# An Antibody Fv Against a Spider Mite MSS4 Homolog

## The target and its site

The target was a homolog of the guanine nucleotide exchange factor MSS4 from the Tetranychidae, or spider mites. Its site ran from a helical stretch bearing Ile66 and Tyr67, through Glu70 and a strand containing Gly73 and Phe74, to a loop formed by Ser75, Asn76 and Thr77. Lys82, Val85, Ala87 and Glu90 also belonged to this surface.

Target sequence: MEQAAQSDVVQFNESKIICKKCSCLILRPKQAKFIEKKIELPVVATRKDEDCVKEVLNNHLLVESIYTYENMGFSNTVEGVKYLVCAECEYGPVGCMNNNEKTSFLSLDRVIQEKE

The binder was an antibody Fv with a heavy chain (HC) and a light chain (LC). Binder residues carry these prefixes, target residues carry none, and numbering is sequential along each chain.

Starting design: VH: QVQLKESGPDLVQPSQTLSLTCTVSGFSLRIFAVHWVRQPPGKGLEWVGTLDIDEDTSYNSALKSRLSISRDTSKNQVFLKLSSLETEDTAMYYCTRGGGGGGPVRHLDYWGQGTSVTVSS VL: DIQMTQTTSSLSASLGDRVTFSCRASQDIDKELNWYQQKPDGTVKLLIFYASKLQSGVPSRFSGSGSGTDYSLTIANLEQEDFATYFCQQGYSYPFTFGSGTKLEIK

All structures and outcomes here came from computational prediction, and none from laboratory measurement.

At the start, HC CDR1 lay against Ala87 and Glu90, HC CDR2 against Asn76, and HC CDR3 against Ile66, Tyr67, Phe74 and Met97. LC Glu32, Phe49, Tyr50 and Lys53 gathered around Tyr67, and LC Asp30 paired with Lys102. Each mutant was compared with the parent sequence, meaning the best design found up to that point.

## The contacts at Asn76 and Tyr67

When HC Ile53Val + LC Phe49Trp + LC Phe96Leu were introduced into the starting design, predicted binding improved. HC Val53, one carbon smaller than isoleucine, still packed against Asn76. At framework position LC 49, phenylalanine had rested on Tyr67, whereas the broader tryptophan ring lay against Glu70. Neither side chain at LC 96, in CDR3, made lasting contact with the target.

Elsewhere, HC Ile31 gained contact with Ser75 and HC Phe32 with Gly73, while HC Pro104 left Met97. HC Ser28 now hydrogen-bonded to Glu90 through its backbone instead of its side chain. The gain could not be assigned to any one replacement, and all three were carried forward.

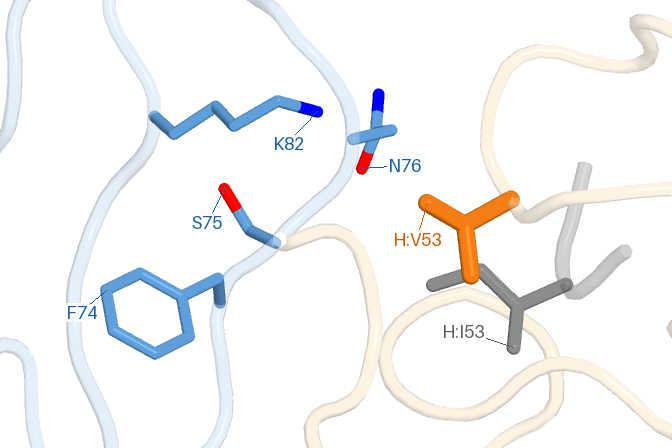
HC Ile53Val is shown near Phe74, Ser75, Asn76 and Lys82, with the old side chain in gray, the new one in orange and target residues in blue. In every panel, a dashed line is a polar contact in that particular model; only those that persist from model to model count as bonds in the text.

Once LC Tyr50Gln was made, the binder was expected to grip the target far more loosely than its parent. The CDR2 tyrosine had packed against Tyr67, and the mutant could not be placed on the target with confidence. Glutamine can form hydrogen bonds but has no aromatic face, so the loss of ring-to-ring packing was the likely cause. Tyrosine was retained.

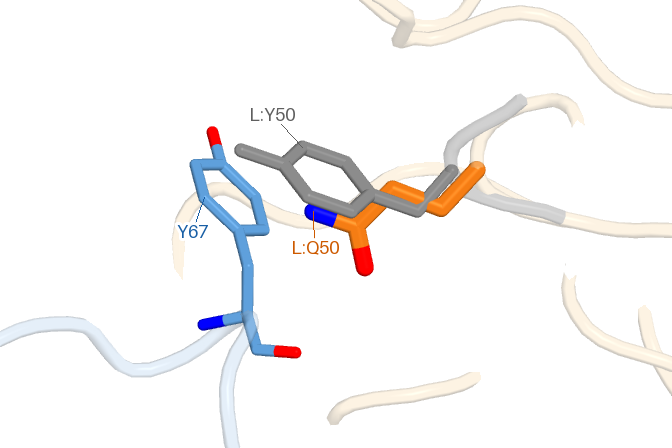
LC Tyr50Gln is shown beside Tyr67 of the target.

## The base of HC CDR3

HC Leu108Phe raised predicted binding above that of the parent sequence. Neither leucine nor phenylalanine touched the target consistently, so the contacts offered no explanation. This position usually lies where the two variable domains meet, and a larger ring may have steadied the loop above it. The mutant became the new parent.

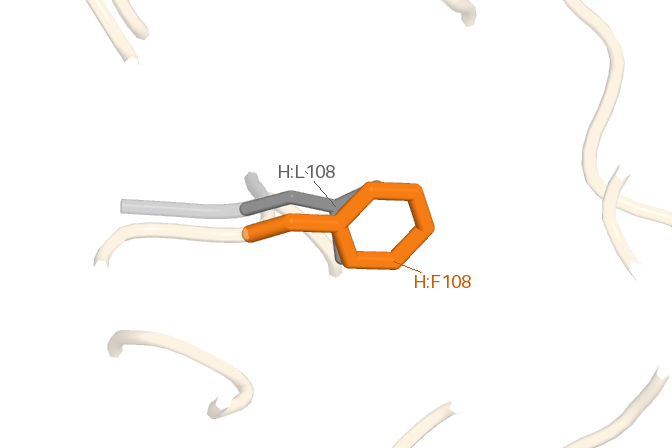
HC Leu108Phe is shown with no target residue close enough to be drawn.

## The first and second CDRs

When HC Arg30His + HC Phe32Lys + LC Tyr50Val entered the parent sequence, predicted binding was greatly weakened, and no reliable bound arrangement emerged. In the parent, HC Arg30 made a backbone-to-backbone hydrogen bond with Asn76, HC Phe32 lay across Gly73, Ala87 and Glu90, and LC Tyr50 met Tyr67.

Small residues such as glycine and alanine leave a flat surface that suits a ring better than a flexible, charged lysine. Valine at LC 50 also removed the ring whose loss had already proved costly. Either change could have contributed, as could the histidine, and the set was discarded.

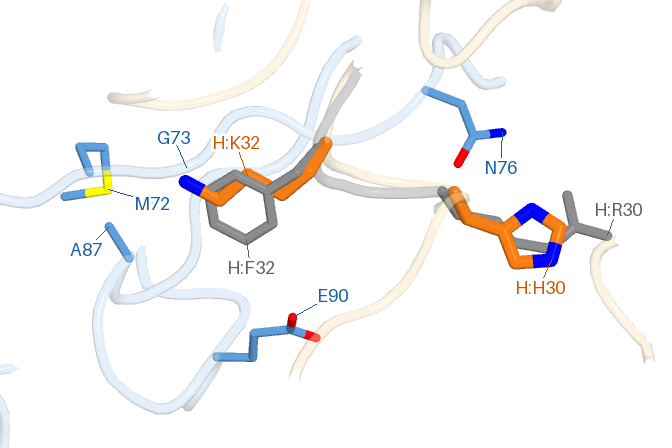
HC Phe32Lys and HC Arg30His are shown with Met72, Gly73, Asn76, Ala87 and Glu90, the mutant laid onto the parent's pose.

With HC Val53His in place, the modelled grip was far looser than the parent's. Valine had packed against Asn76, but the histidine mutant had no well-defined position on the target. Since isoleucine and valine had both made this contact, the spot appeared to suit a compact aliphatic group better than a wider, polar ring. Valine stayed.

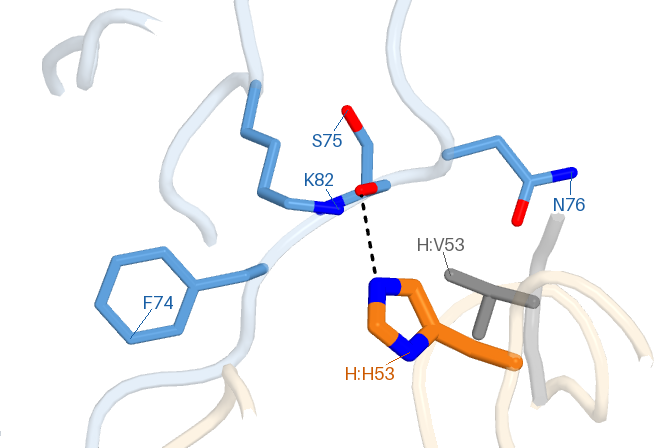
HC Val53His is shown near Phe74, Ser75, Asn76 and Lys82.

HC Gly26Thr + LC Tyr50His + LC Lys53Arg lowered predicted binding. HC Gly26 had only grazed Glu90, and threonine made no regular contact. LC His50 still packed against Tyr67, and LC Arg53 preserved both interactions of the lysine: a hydrogen bond to the Tyr67 backbone and a salt bridge with Glu70.

With so much preserved, the contacts did not identify the cause. The decline was milder than in the mutants bearing glutamine or valine at LC 50, consistent with a smaller ring partly standing in for tyrosine. None of the three replacements was kept.

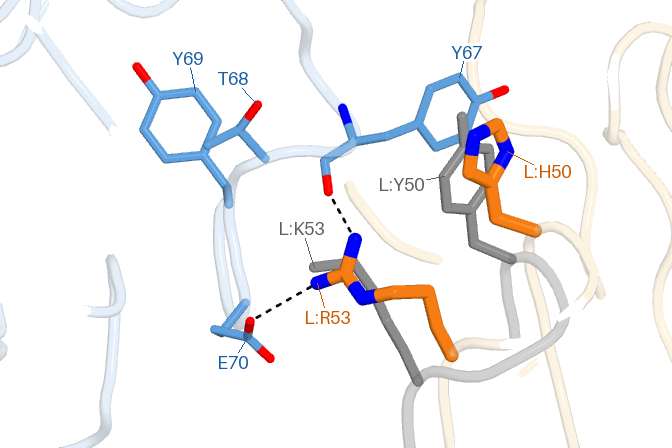
LC Lys53Arg and LC Tyr50His are shown with Tyr67, Thr68, Tyr69 and Glu70.

## HC CDR3 beside Phe74

When HC Gly101Val was introduced, predicted binding was essentially unchanged. Glycine had brushed Gly73 and Phe74, whereas valine packed against Ile66 and Phe74. A nonpolar side chain suited these neighbors, but the benefit may have been offset by restricting a glycine-rich loop. Added contact brought no clear advantage, and the parent kept its glycine.

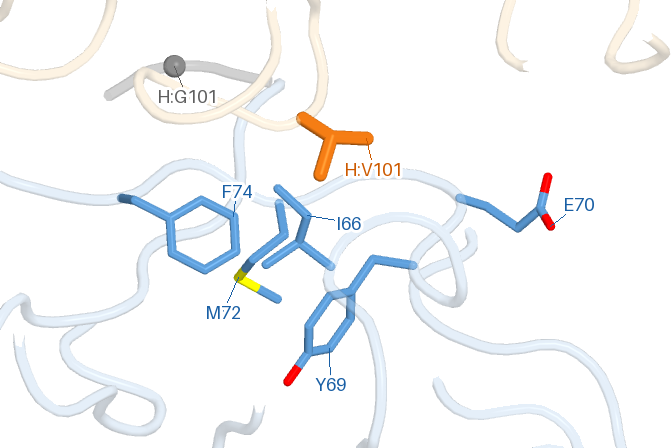
HC Gly101Val is shown with Ile66, Tyr69, Glu70, Met72 and Phe74, the parent laid onto the mutant's pose.

## HC CDR2 and the Asn76 loop

Once HC Asp54Asn was made, the binder was predicted to hold the target much more loosely. In the parent, the aspartate packed against Asn76, hydrogen-bonded to both the backbone and the side chain of Thr77, and formed a salt bridge with Lys82. Asparagine only skimmed Asn76 and Thr77, and a new hydrogen bond from HC Tyr110 to Glu88 did not compensate.

The two side chains are nearly the same size, but the amide has no charge and trades an accepting oxygen for a donating nitrogen. The comparison pointed to the carboxylate as the important feature, and aspartate was retained.

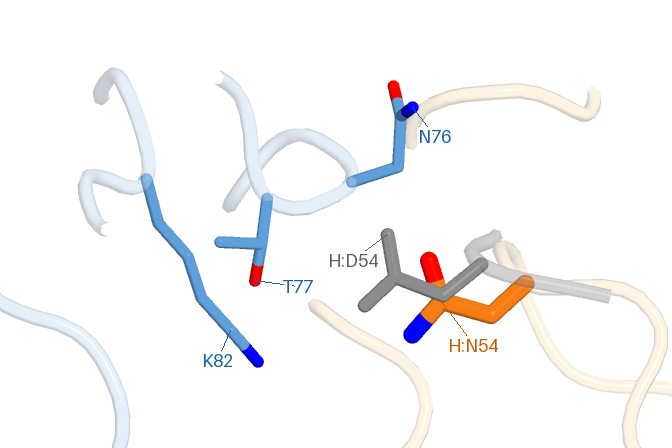
HC Asp54Asn is shown with Asn76, Thr77 and Lys82.

HC Val53Leu + LC Trp49Phe + LC Leu96Phe sent predicted binding sharply down. HC Leu53 made only glancing contact with Phe74, Ser75 and Asn76 in place of valine's packing. LC Phe49 rested on Tyr67 where tryptophan had met Glu70, and LC 96 remained out of steady contact.

The binder also shifted on the target. HC Arg30 exchanged its backbone bond with Asn76 for a salt bridge to Glu90, HC Ser28 returned to bonding Glu90 through its side chain, and HC Ile31 left Ser75, while HC Asp54 gained a hydrogen bond to Asn76. Much of this resembled the starting interface, as did the two restored phenylalanines. Leucine, which branches farther from the backbone than valine, may also have fitted poorly, but its share could not be separated. The parent was unchanged.

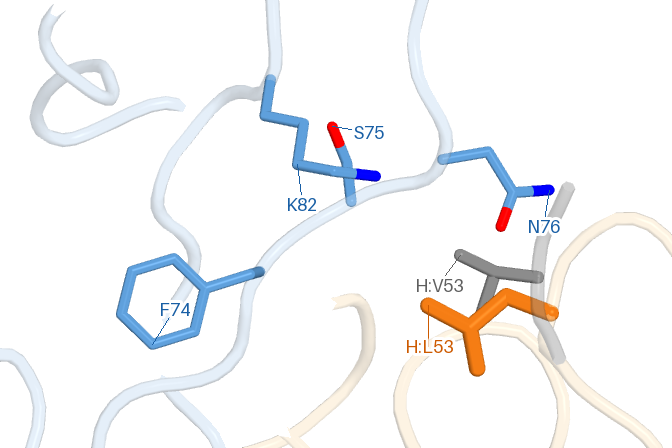
HC Val53Leu is shown near Phe74, Ser75, Asn76 and Lys82.

When HC Asp54Tyr was placed in the parent sequence, computed binding was severely weakened, and the complex could no longer be modelled confidently. A bulky, neutral phenol was presumably unable to reproduce the carboxylate's close bonds to Thr77 or its pairing with Lys82. The replacement was dropped.

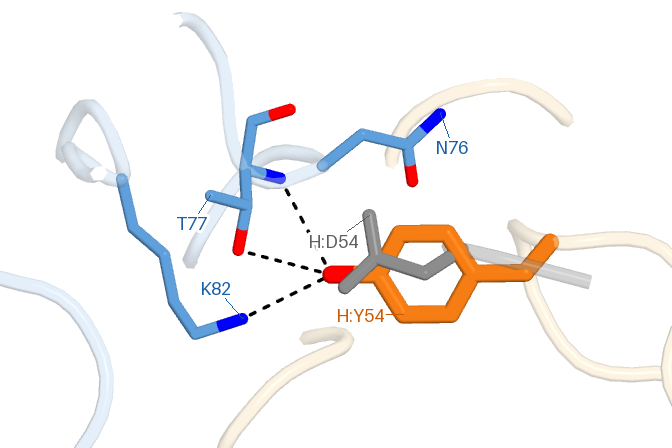
HC Asp54Tyr is shown with Asn76, Thr77 and Lys82.

## LC CDR3 beside Tyr67

Once LC Gly91Val was made, the binder was expected to grip more tightly than its parent. Glycine had no sustained contact with the target, and valine just reached Tyr67. So light a touch explained the gain only in part; the branched side chain may also have filled space beside the ring or stiffened the loop. This mutant became the parent.

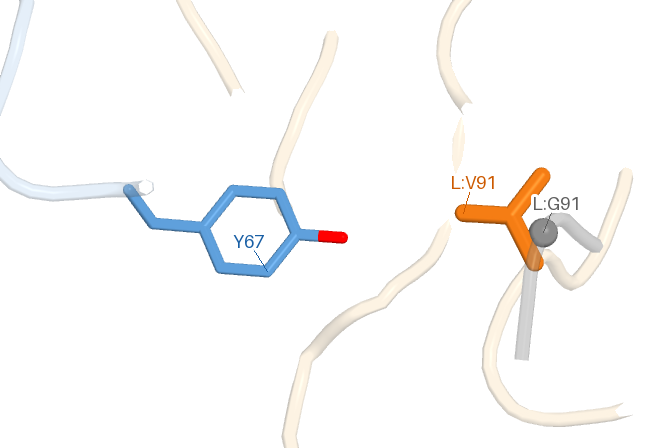
LC Gly91Val is shown beside Tyr67.

## The HC contacts at Thr77 and Glu90

HC Asp54Leu brought a large fall in predicted binding. In the new parent, aspartate packed against Asn76 and Thr77 and kept its bonds to Thr77 and Lys82, whereas the mutant yielded no dependable model of the complex. Leucine branches like aspartate but can form neither side-chain hydrogen bonds nor a salt bridge, again suggesting that shape was insufficient. Aspartate remained.

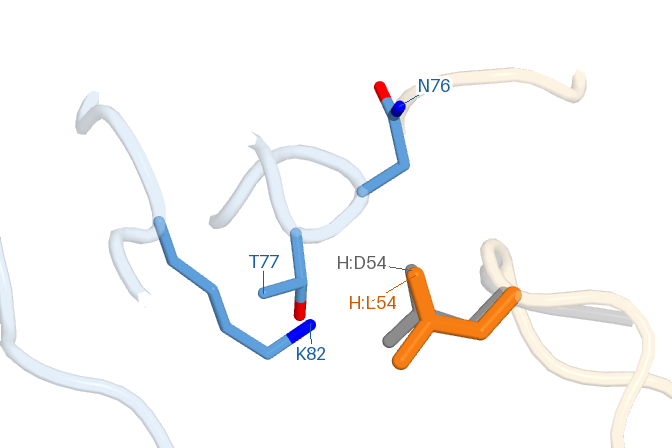
HC Asp54Leu is shown with Asn76, Thr77 and Lys82, the mutant laid onto the parent's pose.

When HC Phe27Tyr was introduced, modelled binding weakened. Both rings lay at the very edge of contact with Glu90, so the interface gave no clear reason. This residue commonly packs inward to support CDR1, where an added hydroxyl may have been awkward. Phenylalanine was kept.

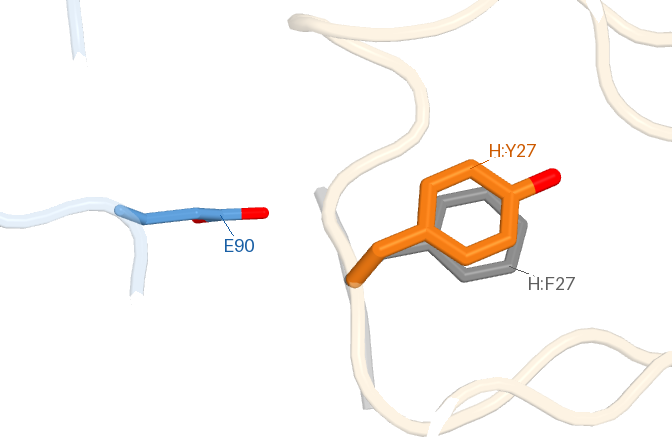
HC Phe27Tyr is shown near Glu90.

## The LC framework beside Tyr67

With LC Trp49Phe made on its own, the predicted grip was far looser than the parent's. Tryptophan by then packed against Tyr67, while phenylalanine merely brushed Tyr69 and Glu70. HC Ile31 gained contact with Phe74, without making up the loss.

This mutant isolated a position previously changed only in combination. Phenylalanine had reached Tyr67 in earlier designs, yet both comparisons with a tryptophan parent went against it, suggesting that the larger indole seated this side of the interface better. Tryptophan stayed.

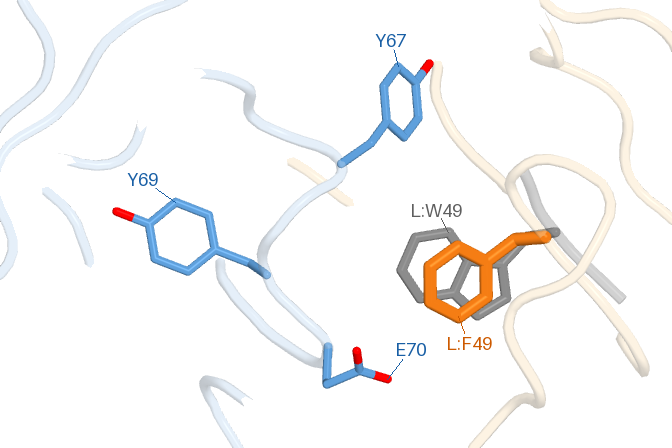
LC Trp49Phe is shown with Tyr67, Tyr69 and Glu70.

## HC CDR2 and CDR3

HC Asp54Ile + HC Gly99Tyr + HC Gly101Asp lowered predicted binding steeply and left the binder's placement uncertain. Neither CDR3 glycine had been in steady contact in this parent, whereas HC Asp54 had engaged Asn76, Thr77 and Lys82. Losing the carboxylate could have been enough, given the single replacements at that position, so the two CDR3 changes could not be judged. None was adopted.

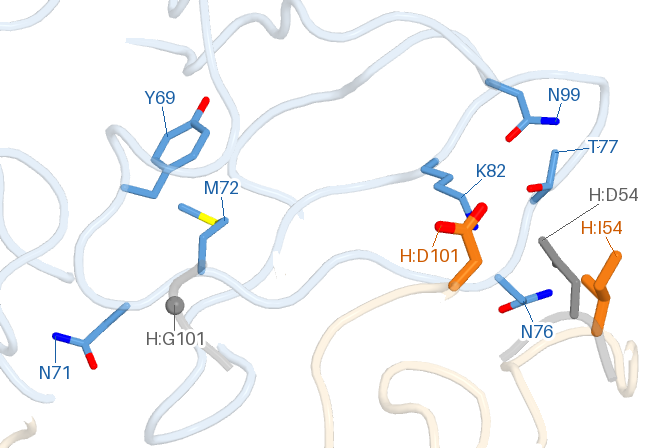
HC Asp54Ile and HC Gly101Asp are shown with Tyr69, Asn71, Met72, Asn76, Thr77, Lys82 and Asn99, the mutant laid onto the parent's pose.

## The resulting interface

The best design carried HC Ile53Val + HC Leu108Phe + LC Phe49Trp + LC Gly91Val + LC Phe96Leu. It was predicted to bind far better than the starting design, with moderate confidence in the modelled interface.

Final design: VH: QVQLKESGPDLVQPSQTLSLTCTVSGFSLRIFAVHWVRQPPGKGLEWVGTLDVDEDTSYNSALKSRLSISRDTSKNQVFLKLSSLETEDTAMYYCTRGGGGGGPVRHFDYWGQGTSVTVSS VL: DIQMTQTTSSLSASLGDRVTFSCRASQDIDKELNWYQQKPDGTVKLLIWYASKLQSGVPSRFSGSGSGTDYSLTIANLEQEDFATYFCQQVYSYPLTFGSGTKLEIK

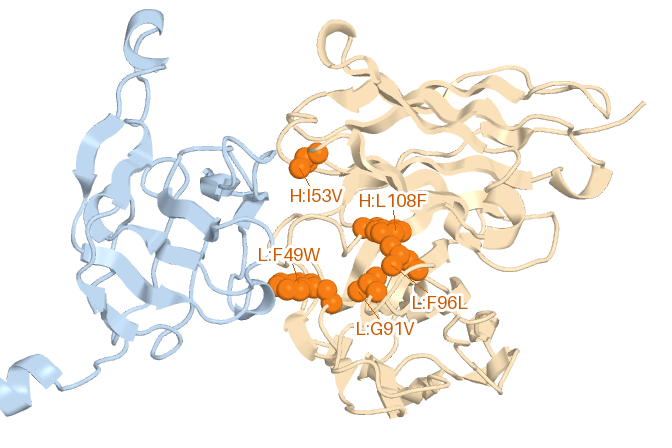
The whole final complex is shown with the target in pale blue, the binder in pale orange and the side chains that differ from the start as orange spheres.

The predictions favored a binder anchored in two places. At Thr77 and Lys82 they called for aspartate at HC 54, with a compact valine at HC 53 against Asn76. At Tyr67 they favored large aromatic side chains, LC Trp49 and Tyr50, with a small branched residue at LC 91. LC Glu32 hydrogen-bonded to Tyr67, and LC Lys53 linked its backbone to Glu70.

Supporting contacts came from HC Ile31 and Phe32 on the surface around Gly73, HC Pro104 on Ile66, and backbone bonds from HC Ser28 to Glu90 and HC Arg30 to Asn76. Phenylalanine was preferred at HC 27 and HC 108, although neither made substantial contact. Added nonpolar packing at HC 101 was neutral. The changes the predictions argued against most strongly were an uncharged residue at HC 54, histidine at HC 53, a smaller ring at LC 49 and the loss of the ring at LC 50.